Student: A phenylalanine sits on a strand of the target, a DUF1971 domain-containing protein from Gammaproteobacteria. What does the surface around it ask of a 94-residue minibinder?

The target sequence: MWERHLDKGTQQGVYPRLSVMQGTIIYYAYTDQYSPKPTETLVIKEGEFGVFPPETWHRIEAQTEDTVFNIDFYVDPKILAEG

The starting binder: SSFFSNPPKYLNIRIYLKDMDEPILVGLTEIKVDYKEKKIETGISINKNVPNWKKYEKDLLRIFLEILEHFFGDIEDYKDQYEEIKKKILERLQ

The two are predicted to dock like this:
């Protein structure tokens, strides 16, 4: 039995931007956590970036062990709770 | 191996408020992983130049905890260190 571990993504209002400093990242998006095939595939190479939609099942794959990347999160202030 | 569940070796997390004339950096965290020693190094900075930064600090730290759990919460090799970092952040929230 072979099962993939998929991540359900960020909450609404939080937008990740993944940038690759070294190596390559492959992003696979799926319709739901049980889908056998991705609906979207993005290859993000050194010097490139991708922006991921919130609320989307996905997985990320580093192509090499020396892959280095950053993630920037852009947060809609409306999702921050009033203290 | 780098193809499946390895955490990122070096991860910068920068949190911006996006609905401003210019995006405002509210928080910065740096995470570095030593795969050989199985160690996580972290740094957390809150932008005290943002007016009322204390009001927003708690919500931003909660977002950081979610991100940490996302990348490190299920990885056996780093579980104890993740829990210790989580404990320190929770103390800061109180």
């Amino acid at each position: 039995m072979w099962e993939r571990h998929l991540d359900k993504g960020t909450q609404q209002g939080v937008y990740p931007r993944l940038s690759v400093m070294q190596g390559t990242i492959i992003y696979y998006a799926y319709t739901d956590q049980y889908s056998p095939k991705p609906t979207e595939t993005l290859v993000i190479k050194e010097g490139e970036f991708g922006v991921f939609p919130p609320e989307t099942w996905h997985r990320i794959e580093a192509q090499t062990e020396d892959t280095v990347f950053n993630i920037d999160f852009y947060v809609d202030p409306k999702i921050l709770a009033e203290g | 191996s780098s193809f499946f569940s390895n955490p990122p070796k070096y991860l910068n997390i920068r949190i911006y408020l996006k609905d401003m004339d210019e995006p405002i950096l509210v928080g910065l965290t740096e995470i570095k992983v030593d795969y050989k020693e199985k160690k996580i190094e972290t740094g957390i900075s809150i932008n005290k130049n943002v007016p009322n930064w204390k009001k927003y600090e708690k919500d931003l730290l909660r977002i950081f905890l979610e991100i940490l759990e996302h990348f490190f919460g299920d990885i056996e090799d780093y579980k104890d260190q993740y829990e210790e970092i989580k404990k320190k952040i929770l103390e800061r929230l109180q």

Tutor: That residue is target Phe73. The binder's first strand pairs with its strand through backbone hydrogen bonds, and a binder helix lies alongside. All structures and binding effects here come from computation, not measurement.

Student: The first candidate makes two binder mutations, Ser2Asn and Leu11Trp. Ser2, in the opening loop, shares a backbone hydrogen bond with target Ala62, and strand residue Leu11 rests against target Ile71. What happens?

Tutor: It is a predicted loss, with no reliable placement on the target. Tryptophan may be too bulky there, though neither mutation is tested alone.

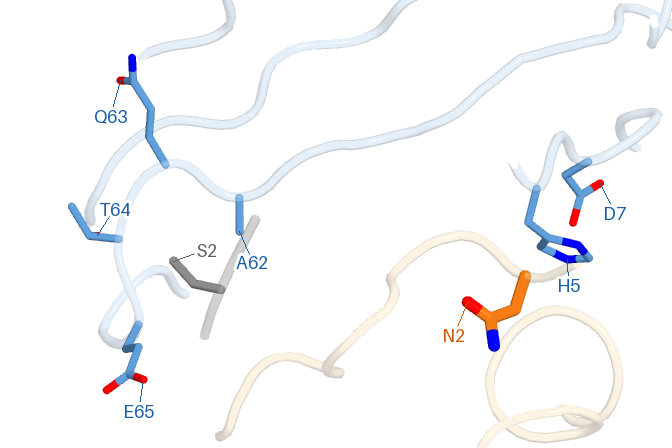
Ser2Asn overlaid on the earlier pose near target Ala62 and Gln63, with the old side chain gray, the new one orange and target residues blue. The close-ups each come from a single predicted structure, whose polar contacts are dashed; only those that persist from model to model count as bonds in the text.

Student: What about Leu17Ile with Lys18Ile? At the strand's end, Leu17 meets target Pro77, while Lys18 contacts target Tyr15 and Asp76 and bonds to the Val75 backbone.

Tutor: The pair is predicted to impair binding. No clear pose emerges, so contacts cannot explain why.

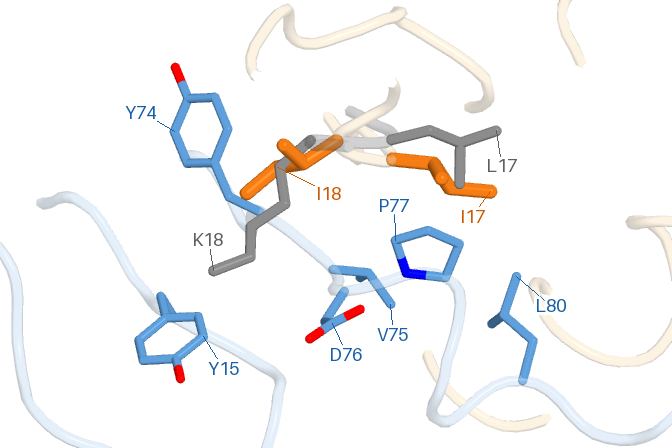
Leu17Ile and Lys18Ile beside target Tyr15, Asp76 and Pro77.

Student: And Ser1Asn with Phe3His? Ser1 grazes target Glu65, and Phe3 lies against target Glu61, Ala62 and Gln63.

Tutor: Predicted binding is essentially unchanged, so the start remains the running best. Neither new residue holds a contact, suggesting that this tip contributes little in the starting pose.

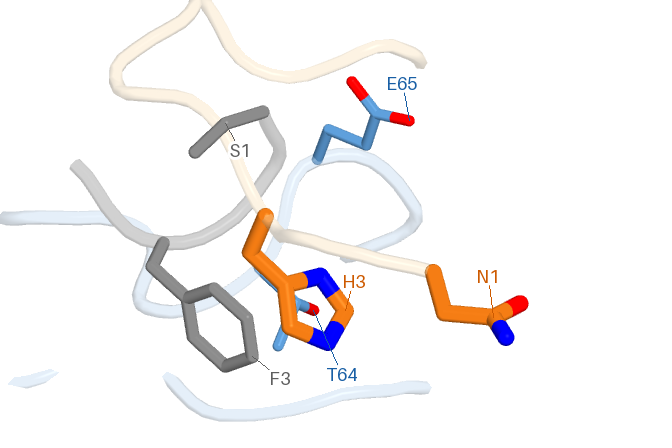
Ser1Asn and Phe3His near target Thr64 and Glu65, with the old binder overlaid on the new pose.

Student: Next come Ile15Leu and Asp74Glu. Strand residue Ile15 touches target Val75, and loop residue Asp74 brushes target His5.

Tutor: This is a predicted gain and becomes the running best. The pose shifts: Leu15 reaches both Phe73 and Val75 on the target, Glu74 settles against target His5, and the opening loop gains hydrogen bonds. Leucine may fit the hydrophobic patch better, and glutamate reaches farther, but their effects cannot be separated.

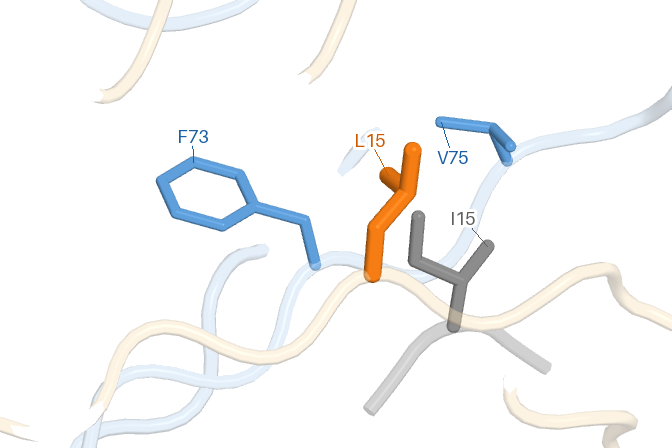
Ile15Leu beside target Phe73 and Val75.

Student: On that background, how do Tyr16Asn and Leu17Val fare? Tyr16 lies against target Asp72 and Tyr74 while pairing with the target backbone; Leu17 now only skims target Val75 and Pro77.

Tutor: They make a far poorer predicted binder, without a dependable pose. Losing the broad aromatic ring is a plausible cause, although valine may contribute.

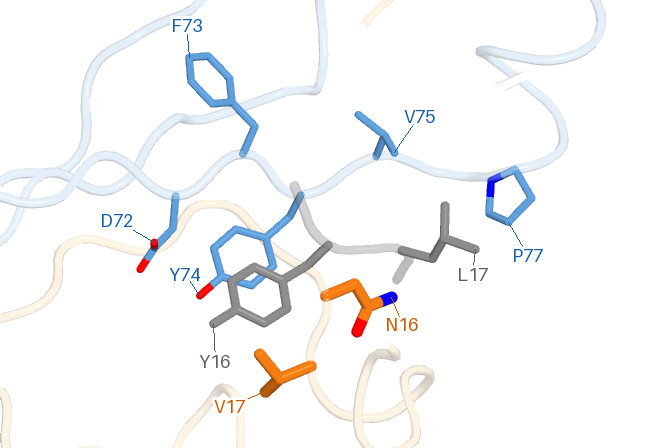
Tyr16Asn and Leu17Val overlaid on the earlier pose near target Asp72, Tyr74 and Pro77.

Student: Suppose Leu17Ser accompanies His70Tyr. Leu17 has those same light contacts, while helix residue His70 touches target Arg59 and hydrogen-bonds to target Asp7 and the Ile60 backbone.

Tutor: Predicted binding stays about level, and neither is kept. In a different pose, Tyr70 still bonds to target Asp7, while Ser17 has no lasting contact. The leucine seems dispensable in this combination.

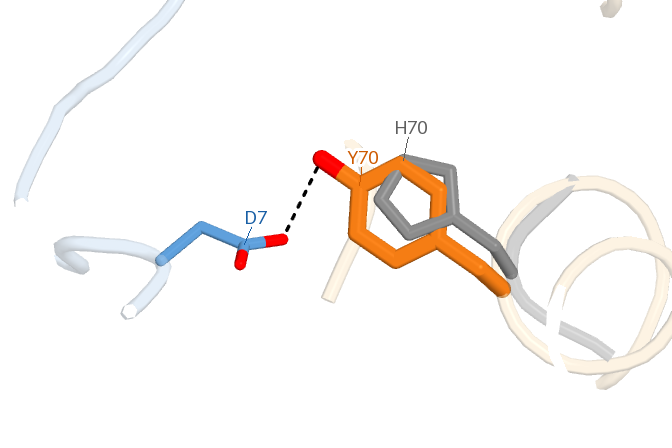
His70Tyr near target Asp7, with the old binder overlaid on the new pose.

Student: What of Pro7Arg and Leu15Asp? Loop residue Pro7 just reaches target Ala62, and Leu15 sits against target Phe73 and Val75.

Tutor: The predicted loss is large, and no convincing complex forms. A carboxylate against that hydrophobic patch is probably costly, because it gives up water without gaining a partner.

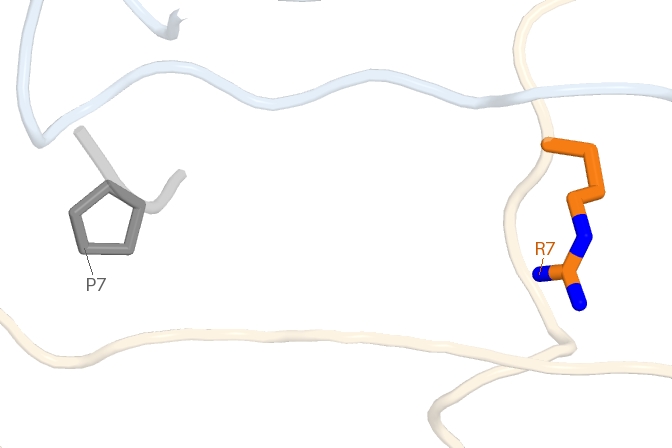
Pro7Arg overlaid on the earlier pose, with no target residue close enough to draw.

Student: Take Ser5Asn with Glu69Lys. Ser5 hydrogen-bonds to the backbone of target Ile60, and helix residue Glu69 touches target His5.

Tutor: Together they are predicted to impair binding severely, leaving the placement uncertain. A disturbed loop hydrogen bond, the charge reversal or both could be responsible.

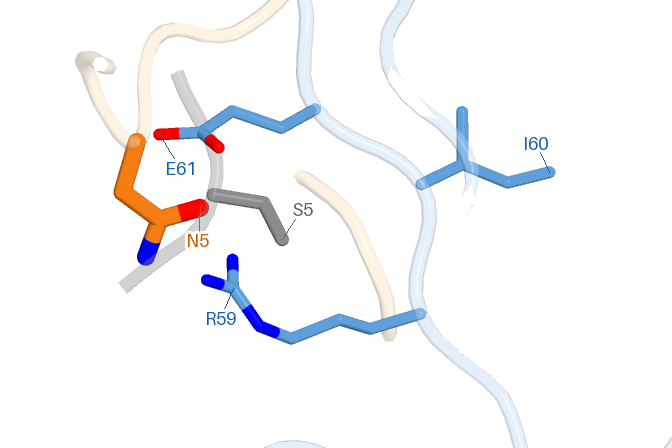
Ser5Asn beside target Arg59, Ile60 and Glu61.

Student: How about Arg14Ala and Lys55Gln? Strand residue Arg14 touches target Asn70 and forms a salt bridge with target Asp72; Lys55, on the helix, meets target Ala81.

Tutor: That candidate is a poorer predicted binder. Ala14 still pairs with the target backbone, but farther along the strand. The salt bridge disappears, and Gln55 holds no contact. Arginine may help keep the strands in register.

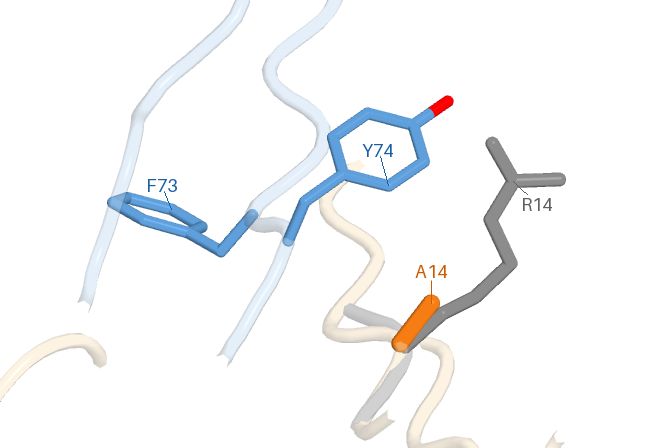
Arg14Ala near target Phe73 and Tyr74, with the old binder overlaid on the new pose.

Student: And two loop mutations, Pro7Ile and Tyr35Arg? Pro7 grazes target Ala62, while Tyr35 leans on target Glu65.

Tutor: A large predicted loss follows, with no trustworthy pose. Both candidates replacing Pro7 fare badly, so its rigidity may matter, but each carries another mutation.

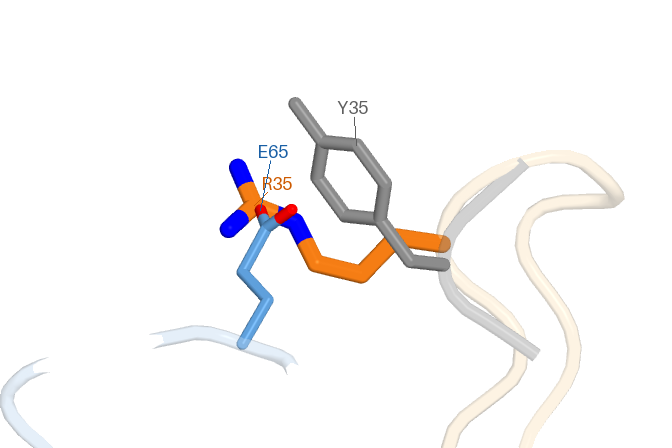
Tyr35Arg overlaid on the earlier pose beside target Glu65.

Student: What do Tyr16Gln and Glu69Arg do? Tyr16 covers target Asp72 and Tyr74, and Glu69 contacts target His5.

Tutor: They are predicted to impair binding greatly. Gln16 keeps the backbone pairing and target Tyr74 but loses target Asp72, while Arg69 still meets target His5. The pose shifts and the opening loop loses hydrogen bonds. Backbone pairing alone seems insufficient.

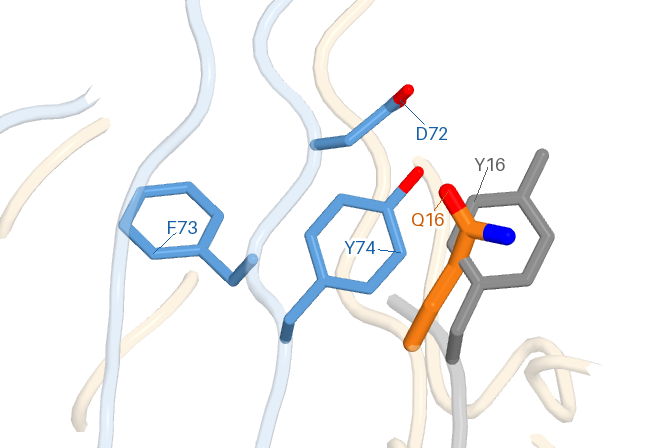
Tyr16Gln beside target Asp72, Phe73 and Tyr74.

Student: Then consider Tyr16Phe, at that same spot, with Ser5Asn, where serine bonds to target Ile60.

Tutor: It is a predicted loss. Phe16 preserves tyrosine's contacts, but Asn5 lets go of the target and the pose shifts. Keeping the ring may explain why this loss is milder than with other replacements of Tyr16, though the accompanying mutations differ.

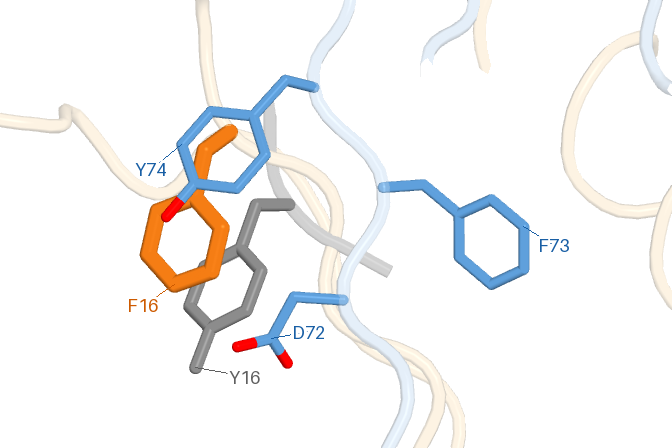
Tyr16Phe beside target Asp72, Phe73 and Tyr74.

Student: What about Asn12Tyr alone? Strand residue Asn12 shares backbone hydrogen bonds with target Phe69 and Ile71.

Tutor: This mutation gives a much poorer predicted binder with no settled pose. The large ring probably cannot fit where the strands meet.

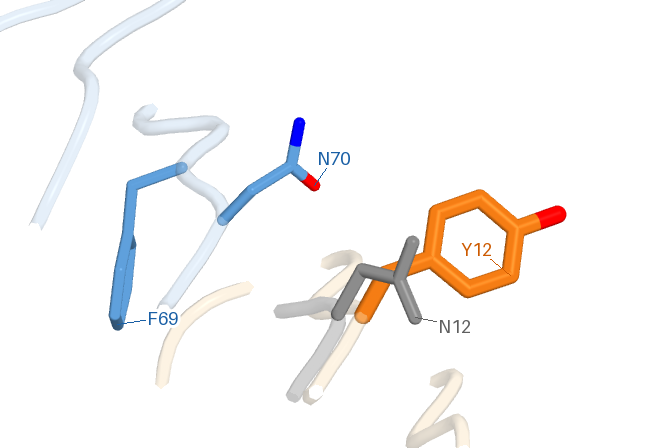
Asn12Tyr beside target Phe69 and Asn70.

Student: And Phe3Asp with Leu15Glu? Phe3 now lies against target Trp2 and Arg4, and Leu15 against target Phe73 and Val75.

Tutor: They bring a large predicted loss, and the binder cannot be placed reliably. Again, an acid at binder position 15 likely suits the nonpolar patch poorly, though losing Phe3 may add to it.

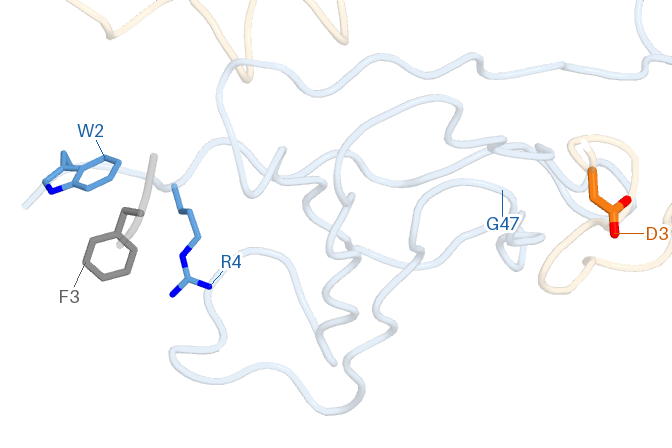
Phe3Asp overlaid on the earlier pose near target Trp2, Arg4 and Gly47.

Student: How does Lys18Ile do by itself? Lys18 now touches target Tyr74 and Val75, bonding to the latter's backbone.

Tutor: It is predicted to improve binding and joins the running best. Ile18 keeps those contacts, while the opening loop rearranges to add hydrogen bonds to target Ala62 and Gln63. A nonpolar side chain plausibly suits its neighbours here. The earlier loss with this mutation may reflect Leu17Ile or the different background.

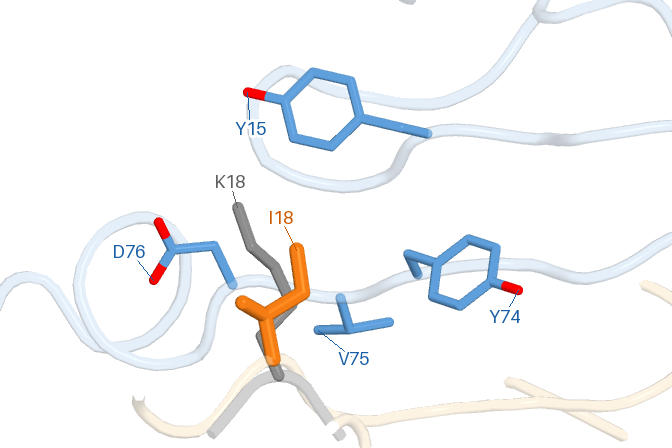
Lys18Ile beside target Tyr15, Tyr74, Val75 and Asp76.

Student: What follows from Ile67Val? Ile67, on the helix, lightly touches target Ile71.

Tutor: The prediction is about neutral, so isoleucine stays. Val67 makes no stable contact, and binder Tyr35 releases target Glu65, suggesting that neither contact is decisive here.

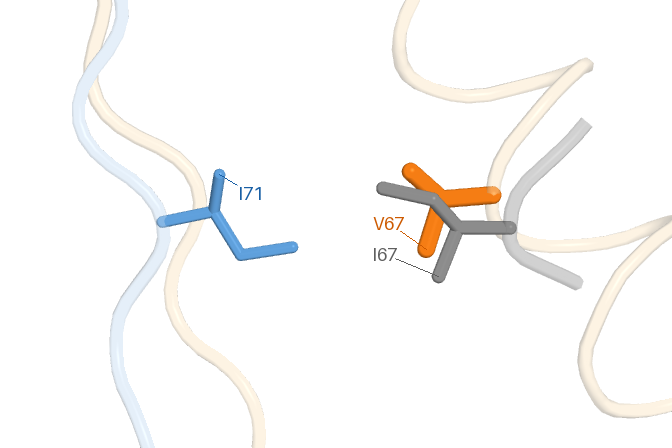
Ile67Val near target Ile71.

Student: And Asn12Thr with Asp59Leu? Asn12 pairs with target Phe69 and Ile71, while helix residue Asp59 currently has no consistent partner on the target.

Tutor: This is a large predicted gain and the new running best. Thr12 retains the pairing, Leu59 brushes target Gln11, Val14, Val75 and Leu80, and binder Asp19 meets target Pro77. Threonine favors strands, and leucine suits mostly nonpolar surroundings, so either or both could be responsible.

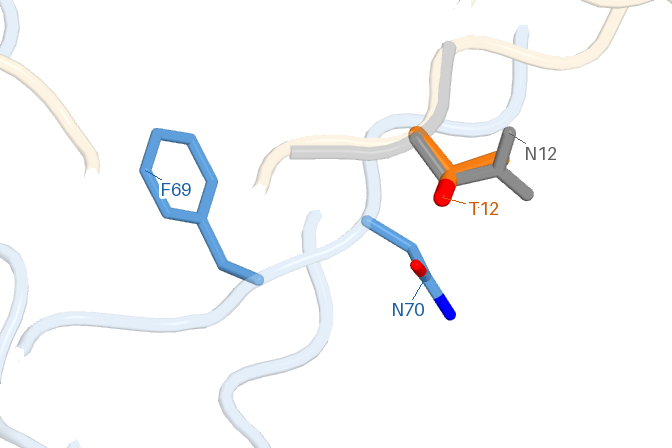
Asn12Thr beside target Phe69 and Asn70.

Student: What about Lys9Asn and His70Gln? Loop residue Lys9 touches target Asp66 and Val68 and bonds to the Thr67 backbone; His70 rests on target Ile60 and bonds to its backbone.

Tutor: The result is a far poorer predicted binder. Gln70 keeps its hold on target Ile60, and Asn9 retains backbone pairing but loses target Val68. The opening loop also loses hydrogen bonds to target Ala62, so a loosened loop may be the cause.

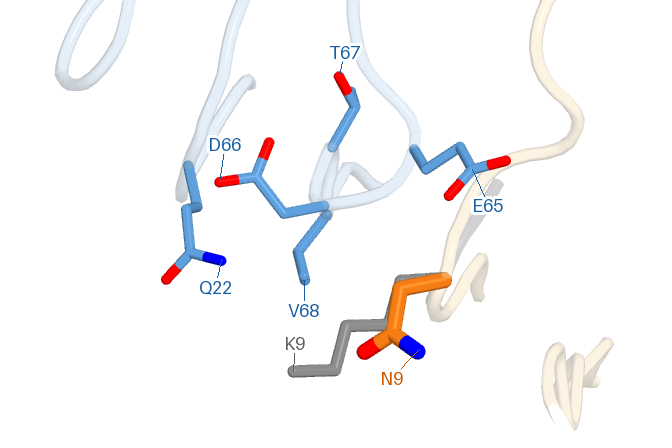
Lys9Asn beside target Glu65, Asp66, Thr67 and Val68.

Student: Which design is best overall?

Tutor: The one carrying Asn12Thr, Ile15Leu, Lys18Ile, Asp59Leu and Asp74Glu. It is a far better predicted binder than the start, with a confidently modelled interface.

Its sequence: SSFFSNPPKYLTIRLYLIDMDEPILVGLTEIKVDYKEKKIETGISINKNVPNWKKYEKLLLRIFLEILEHFFGEIEDYKDQYEEIKKKILERLQ

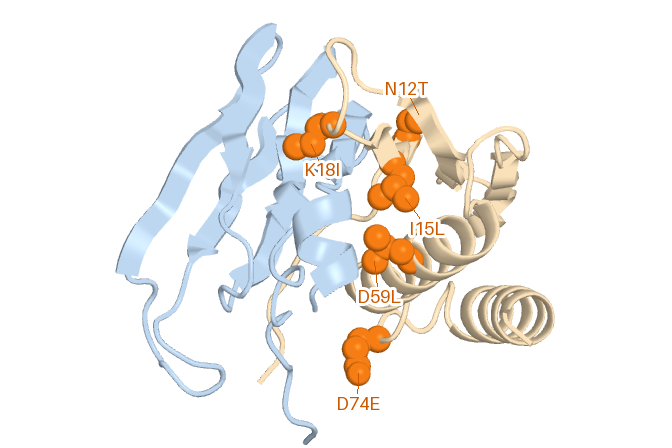
The whole final complex, with the target pale blue, the binder pale orange and side chains that differ from the start as orange spheres.

Student: So what does this target want from a binder?

Tutor: The predictions favor a strand paired along target Phe69 to Val75. On the binder, that means compact Thr12, Arg14 bridging to target Asp72, hydrophobic Leu15 against target Phe73 and Val75, aromatic Tyr16 over target Asp72 and Tyr74, and nonpolar Ile18 just beyond. They also favor a helix offering leucine at position 59 and an opening loop hydrogen-bonded around target Ala62.

They disfavor a bulky ring at binder position 12, acids at 15, removing the arginine at 14 or the ring at 16, and positive charge at 69. Most of these preferences rest on paired mutations; only the predicted cost of Asn12Tyr and benefit of Lys18Ile are isolated.